# Fitting a helical minibinder to a charged patch of SarZ

How does a binder grip a surface where acids and bases lie side by side among nonpolar groups? A charge that suits one neighbor may repel the next, and burying it means stripping away water. This is the problem posed by a largely helical site on SarZ, an HTH-type transcriptional regulator from Bacillota.

Target sequence: MSEREWEYPYDLFIKSMAQKIRNINDKKLKEYNLSSSQASLLELLERGIRNDEEITRKVMEKVLKLKGPSITNLINGLKSKDYIIRSTGVNDARTFQIEITPKGYQLVREMEEVFEETEQQMLKGMTEEEKKTFLDLLIRAYKNLGGD

Starting minibinder, 83 residues: STPRRRLERLIIDLEGLFSEAVYATKKKAAKKGKSKEYNAKIAKIIKKYKKQLKKASDKGSPALVKKVFAKYHGQVKALYASI

Modelled complex:
């Protein structure tokens, strides 16, 4: 009576876990008055800076799955909260050169703690060997679908 | 946490300190009417710093990351003092 059959269980659980992770992170990030999209944009910008990579509008749209006006709104939101500013020496409205402020870097550090906490919650009760196997299998499936 | 995650946390912390020095220098230069000159100098320092920081990060060496930070943070501080 309590048994369930899963008709495409891998597809079901991967999609469901992605949504649950997003919802959990969004609840934790509400403390910082950030949308999930604003947090994702700030993380993308920090990764670009750290890796010495330019994050263009096209890259932002692709990674965040948003259109240009939505990207502009996210940038303005981060600017209004003093998490980012325009880069030194650029005044061309058609180009994005963005610096992260000290306040923004502190927020990035706090967001990493949120994301790590959610990951630990997902992996609770797994041994180190189980976590390694789980990750290896996830990576293999990701590559089978054209990842990398 | 893993050694890689610890290194990334160090880098984020040092980027915050670097950003503080840059912000202070830009603010002081603006008050003295020297923004164009000093912002150009800051941009050159940032470009070299980002390139060297990436190399140190790719090697996975906290010591190299700290050394790169100290060098370029020191250059920004010297620029601040020169205003």
């Amino acid at each position: 009576m309590s048994e369930r059959e899963w008709e495409y269980p891998y597809d079901l659980f991967i999609k469901s876990m992605a949504q649950k992770i997003r919802n959990i992170n969004d609840k934790k990030l509400k403390e910082y008055n950030l949308s999930s999209s604003q947090a994702s944009l700030l993380e993308l910008l920090e990764r670009g800076i750290r890796n010495d990579e330019e994050i263009t509008r096209k890259v932002m749209e692709k990674v965040l799955k948003l259109k240009g006006p939505s990207i502009t709104n996210l940038i303005n939101g981060l600017k209004s909260k003093d998490y980012i500013i325009r880069s030194t020496g650029v005044n061309d409205a058609r180009t994005f050169q963005i610096e992260i402020t000290p306040k923004g870097y502190q927020l990035v550090r706090e967001m990493e703690e949120v994301f790590e906490e959610t990951e630990q919650q997902m992996l609770k009760g797994m041994t180190e060997e189980e976590k390694k196997t789980f990750l290896d299998l996830l990576i293999r499936a990701y590559k089978n679908l054209g990842g990398d | 946490s893993t050694p890689r995650r610890r290194l990334e946390r160090l880098i984020i912390d040092l980027e915050g300190l670097f950003s503080e020095a840059v912000y202070a220098t830009k603010k002081k230069a603006a008050k003295k009417g020297k923004s164009k000159e000093y912002n150009a100098k800051i941009a050159k320092i940032i470009k070299k710093y980002k390139k060297q920081l990436k190399k140190a990060s790719d090697k996975g060496s906290p010591a190299l990351v700290k050394k790169v930070f100290a060098k370029y943070h020191g250059q920004v501080k010297a620029l601040y003092a020169s205003i």

Each candidate in this ranked series is made from the running best, initially the starting design, and compared with it. All structures, gains, losses and neutral effects are computed estimates, not measurements. Replacements are always in the binder.

## 1. Glu15→Asp and Asn39→Gln

Should Glu15→Asp with Asn39→Gln be considered a gain-of-binding variant? No, the predicted effect is neutral.

On binder helix 1, the shorter Asp15 still rests against target Tyr105 but lacks glutamate's hydrogen bond to it. On helix 2, Gln39 turns a glancing contact with target Thr88 into a hydrogen bond, while binder Lys50 leaves target Asp52. These changes may offset one another. The starting design stays.

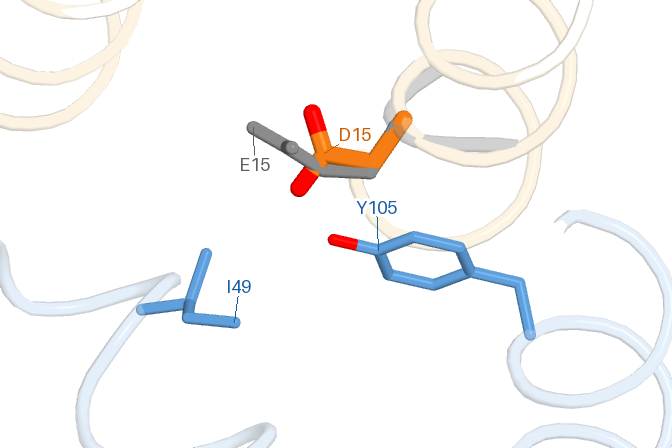
Glu15→Asp, with the old side chain in gray, the new one in orange, and target Ile49 and Tyr105 in blue. In every panel, a dashed line is a polar contact in that particular model; the text goes by what most predictions agree on, which may be fewer bonds.

## 2. Ile11→Tyr

Would Ile11→Tyr leave the binder holding SarZ any differently from the running best? Yes, it is predicted to bind more weakly.

Ile11, on helix 1, lies against target Arg50. The variant has no reliable modelled placement, so its contacts are unknown. A large aromatic ring may fit poorly where compact isoleucine meets the arginine. Ile11 is kept.

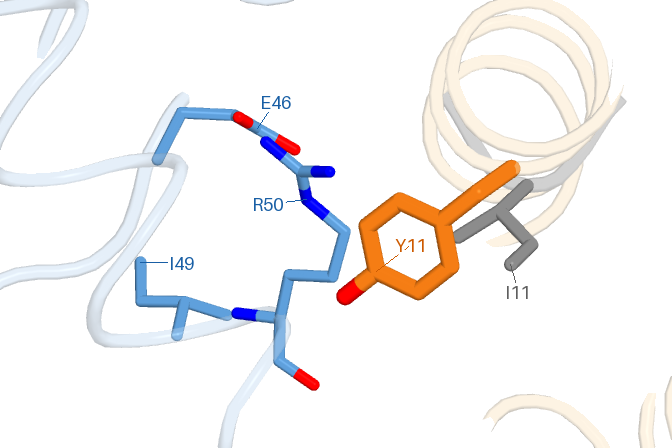
Ile11→Tyr beside target Glu46, Ile49 and Arg50.

## 3. Ile42→Val

Does Ile42→Val make the binder–target association less stable? No, computed stability is about the same.

Neither side chain at this helix 2 position keeps a lasting contact with SarZ, so trimming one carbon probably goes unfelt at the interface. The replacement is not carried forward.

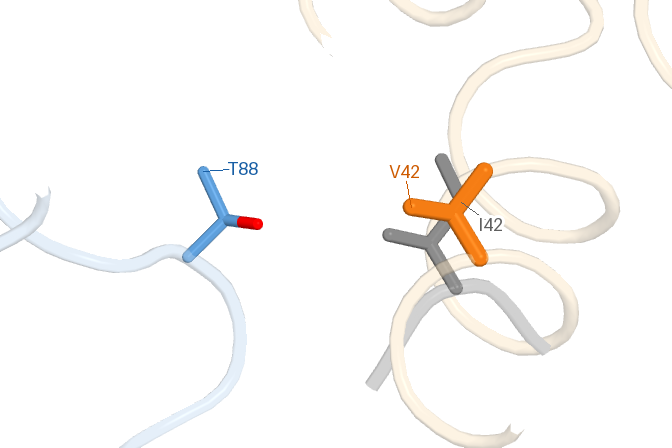
Ile42→Val, shown with target Thr88.

## 4. Ile12→Arg

True or false: would Ile12→Arg cost the binder some of its binding? True, and the predicted loss is large.

Ile12, on helix 1, nestles among target Glu46, Val108, Arg109 and Glu112. No dependable bound arrangement emerges with arginine. Despite the nearby acids, a long cation probably suits neither nonpolar Val108 nor positive Arg109. Ile12 stays.

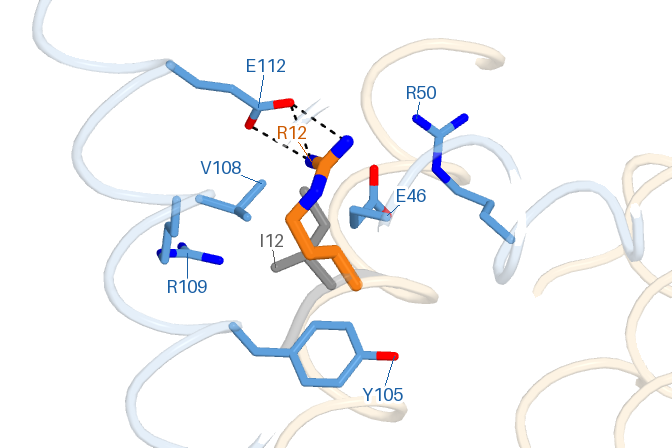
Ile12→Arg among target Glu46, Val108, Arg109 and Glu112.

## 5. Arg9→Glu and Ser19→Tyr

Do Arg9→Glu and Ser19→Tyr make a gain-of-binding variant? No, predicted binding falls sharply.

On helix 1, Arg9 forms a salt bridge with target Glu116 while lying against the like-charged target Arg109. Ser19 hydrogen-bonds to the backbone of target Ile100 and touches Pro102 and Tyr105. The variant cannot be placed with confidence. Glutamate might repel Glu116, or tyrosine might crowd serine's niche, but the effects cannot be separated. Neither is kept.

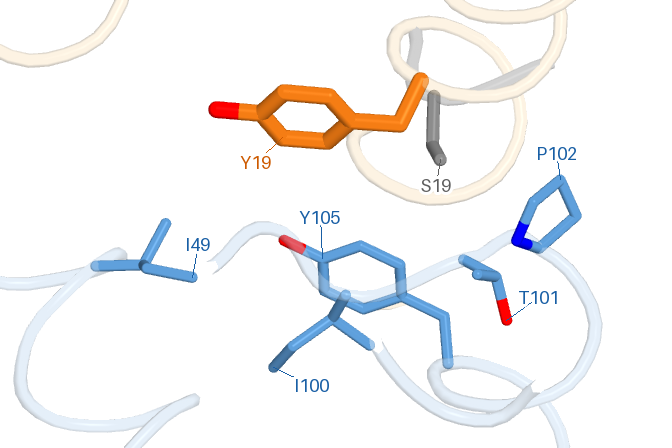
Ser19→Tyr, laid onto the earlier design's pose, near target Ile100, Pro102 and Tyr105.

## 6. Lys50→Arg

Would Lys50→Arg change how tightly the binder holds its target? Yes, it is expected to bind more strongly.

On helix 2, lysine leans on target Asp52, whereas arginine lies against target Ile49. Binder Lys54 picks up contact with Asp52, and binder Arg4 is no longer close to the target's own Arg50. Arginine's broad, flat end may pack better, and reduced repulsion may also help. This candidate becomes the running best.

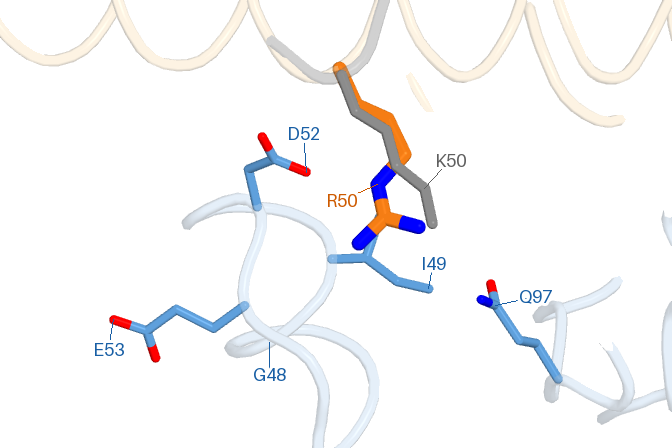
Binder Lys50→Arg beside target Ile49 and Asp52.

## 7. Ile12→Met

Does Ile12→Met destabilize the association? Yes, the modelled complex is less stable.

Methionine keeps contact with target Val108 and Arg109 but exchanges Glu46 for Glu112. Binder Glu15 also ends up away from the like charge of target Glu46, without rescuing the result. Since arginine fares poorly here too, this spot seems to prefer a compact, branched side chain to a long, flexible one. Ile12 remains.

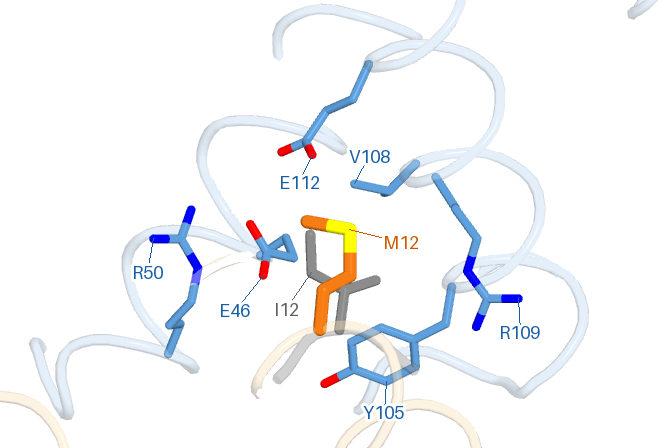
Ile12→Met among target Glu46, Val108, Arg109 and Glu112.

## 8. Asp13→Ser and Arg50→Lys

True or false: would Asp13→Ser with Arg50→Lys give up some binding? True, much is lost in the prediction.

On helix 1, Asp13's salt bridge to target Arg109 gives way to a faint contact from serine. Binder Lys50 only grazes target Ile49 and Asp52, where arginine sits against Ile49. Restoring lysine undoes candidate 6, and the size of the drop suggests that the lost salt bridge matters too. Both replacements are set aside.

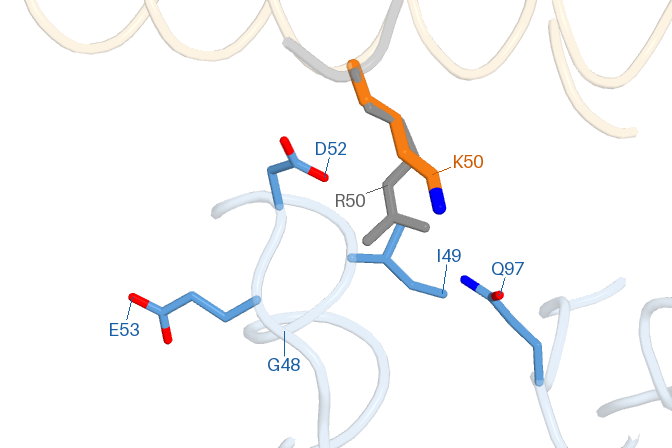
Binder Arg50→Lys near target Ile49 and Asp52.

## 9. Arg50→Phe

Should Arg50→Phe count as a gain-of-binding replacement? No, it is predicted to lose binding.

Both side chains lie against target Ile49, so the contacts do not explain the difference. With lysine also ranking lower, the position may favor a flat surface combined with positive charge, near the acidic target Asp52. The binder keeps Arg50.

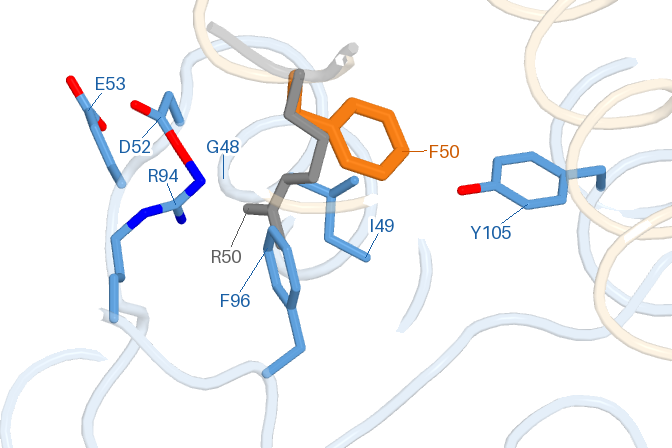
Binder Arg50→Phe with target Ile49, Asp52 and Phe96.

## 10. Glu15→Lys

Would a binder carrying Glu15→Lys bind any differently from the running best? Yes, far more weakly by prediction.

Glu15 rests on target Tyr105, close to the like charge of target Glu46. Reversing its charge looks attractive on paper, yet the variant finds no convincing bound position. Lysine's length or positive charge may be unwelcome here, though there are no contacts to confirm this. The running best is unchanged.

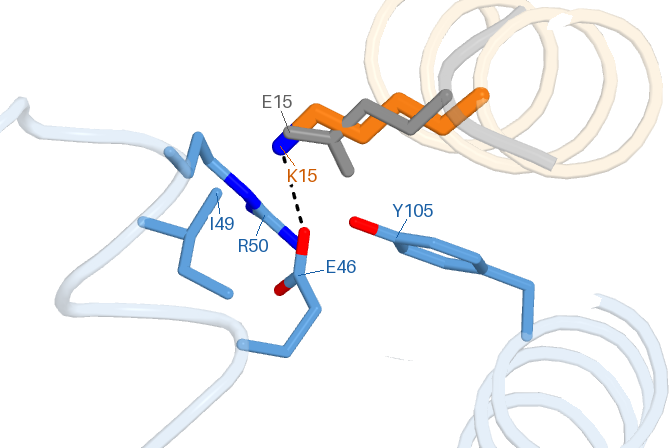
Glu15→Lys near target Glu46, Arg50 and Tyr105.

## 11. Glu8→Trp and Ala40→Val

Do Glu8→Trp and Ala40→Val make the complex less stable? No, its predicted stability hardly changes.

On helix 1, Glu8 lies along target Arg50 in a salt bridge, while tryptophan merely brushes that arginine. Position 40, on helix 2, has no persistent target contact either way. Binder Arg5 gains a salt bridge to target Glu116 and binder Ile12 loses touch with target Glu46, so gains and losses may balance. Neither replacement is adopted.

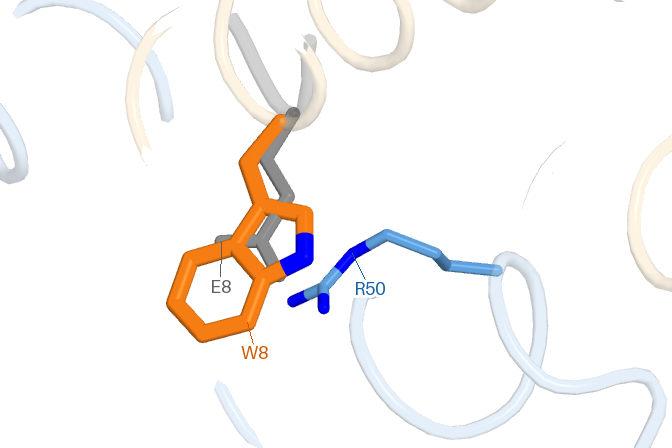
Glu8→Trp beside target Arg50.

## 12. Glu15→Asn and Ser19→Met

True or false: would Glu15→Asn with Ser19→Met cost the binder some of its hold? False, predicted binding rises greatly.

Asn15 stays against target Tyr105 without putting a negative charge near target Glu46. Met19 gives up serine's hydrogen bond to the target Ile100 backbone, but keeps contact with Pro102 and Tyr105 and extends to Glu99. Less repulsion and broader packing could both contribute, as neither replacement is tested alone. Both enter the running best.

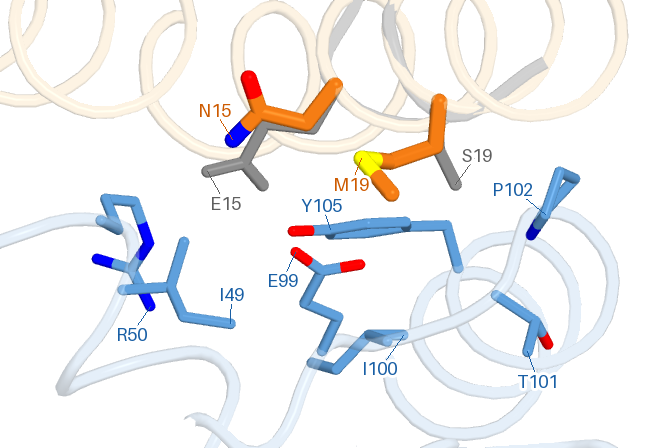
Ser19→Met and Glu15→Asn with target Glu99, Ile100, Pro102 and Tyr105.

## 13. Ala40→Glu and Lys54→Arg

Is Ala40→Glu with Lys54→Arg a gain-of-binding variant? No, computed binding is essentially level.

Position 40 still has no lasting target partner. Further along helix 2, Arg54 keeps lysine's contact with target Asn51 and adds a hydrogen bond to its backbone, but leaves Asp52. Target Glu99 gains a salt bridge with binder Arg50 and loses contact with binder Met19. The trade appears even, and neither replacement is retained.

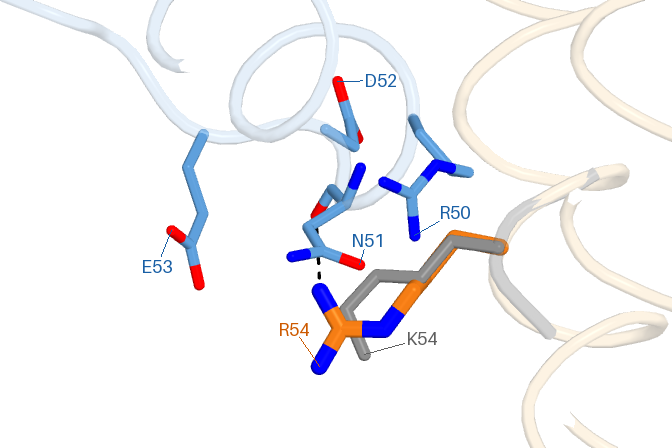
Lys54→Arg beside target Asn51 and Asp52.

## 14. Arg9→Val and Lys36→Gly

Would Arg9→Val with Lys36→Gly alter binding relative to the running best? No, essentially no difference is predicted.

Val9 still touches target Arg109, shedding both arginine's repulsion from it and the salt bridge to target Glu116, changes that may cancel. Binder Arg5 gains a bridge to target Glu112. Position 36, on helix 2, makes no sustained target contact before or after. The running best stands.

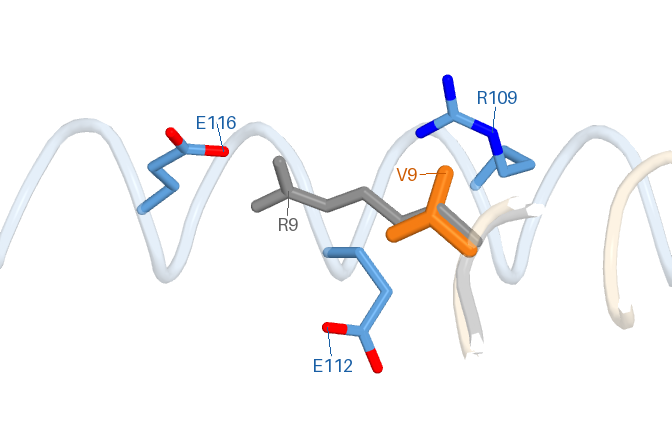
Arg9→Val near target Arg109, Glu112 and Glu116.

## 15. Met19→Lys

Does Met19→Lys make the association less stable? Yes, it is computed to be less stable.

Lysine forms a salt bridge with target Glu99 and touches Thr101 and Pro102, but loses methionine's contact with Tyr105. Binder Arg50 also gains contact and a salt bridge with target Asp52. Nonpolar packing over Tyr105 seems worth more than these ion pairs, perhaps because charged groups must shed water to form them. Met19 is kept.

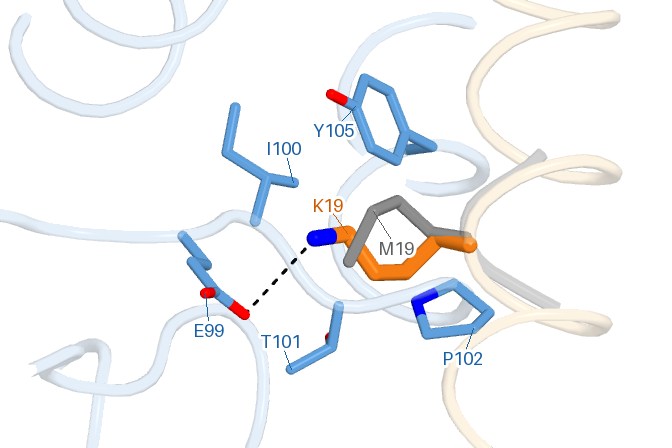
Met19→Lys with target Glu99, Thr101, Pro102 and Tyr105.

## 16. Glu8→Lys and Lys26→Arg

True or false: would Glu8→Lys with Lys26→Arg sacrifice some binding? False, the pair is predicted to gain binding.

Lys8 still lies against target Arg50, now as a like charge, and forms a salt bridge with target Glu112 instead. Further along helix 1, Arg26 preserves lysine's bridge to target Glu99. Binder Arg9 gains a hydrogen bond to the target Glu112 backbone and binder Arg50 a bridge to target Asp52, while binder Asp13 loses its packing against target Arg109. The new polar links may outweigh the repulsion, though neither replacement can take sole credit. Both are carried forward.

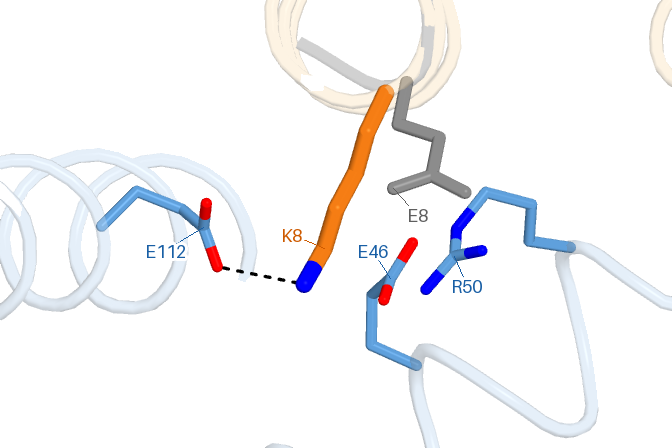
Glu8→Lys near target Glu46, Arg50 and Glu112.

## What SarZ asks of a binder

Candidate 16 is the overall best, with a confidently modelled interface and far better predicted binding than the start. It carries Glu8→Lys, Glu15→Asn, Ser19→Met, Lys26→Arg and Lys50→Arg.

Final sequence: STPRRRLKRLIIDLNGLFMEAVYATRKKAAKKGKSKEYNAKIAKIIKKYRKQLKKASDKGSPALVKKVFAKYHGQVKALYASI

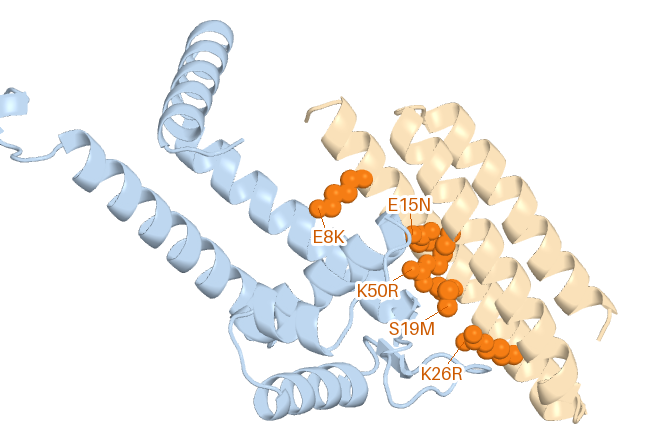
The whole final complex, with the target pale blue, the binder pale orange and the side chains that differ from the start as orange spheres.

The predictions favor shape-matched nonpolar side chains along binder helix 1: Ile11 against target Arg50, Ile12 against target Val108 and Arg109, and Met19 across target Pro102 and Tyr105, paired with a neutral Asn15. Binder Tyr23, never varied, extends this surface to target Ile85, Thr101 and Pro102.

Around that core, they favor charges with nearby partners. Binder Arg5, Lys8 and Arg9 face the acidic stretch of target Glu112, Glu116 and Glu119, while binder Asp13 and Arg26 pair with target Arg109 and Glu99, respectively. On helix 2, position 50 does best with arginine, which reaches both target Ile49 and Asp52.

The replacements tried at binder positions 36, 40 and 42, which lack lasting target contacts, bring no evident benefit. The predictions argue against tyrosine at 11, long side chains at 12, lysine at 15 or 19, lysine or phenylalanine at 50, and probably removal of the acid at 13. They favor keeping the central packing intact, even when giving it up would add a salt bridge.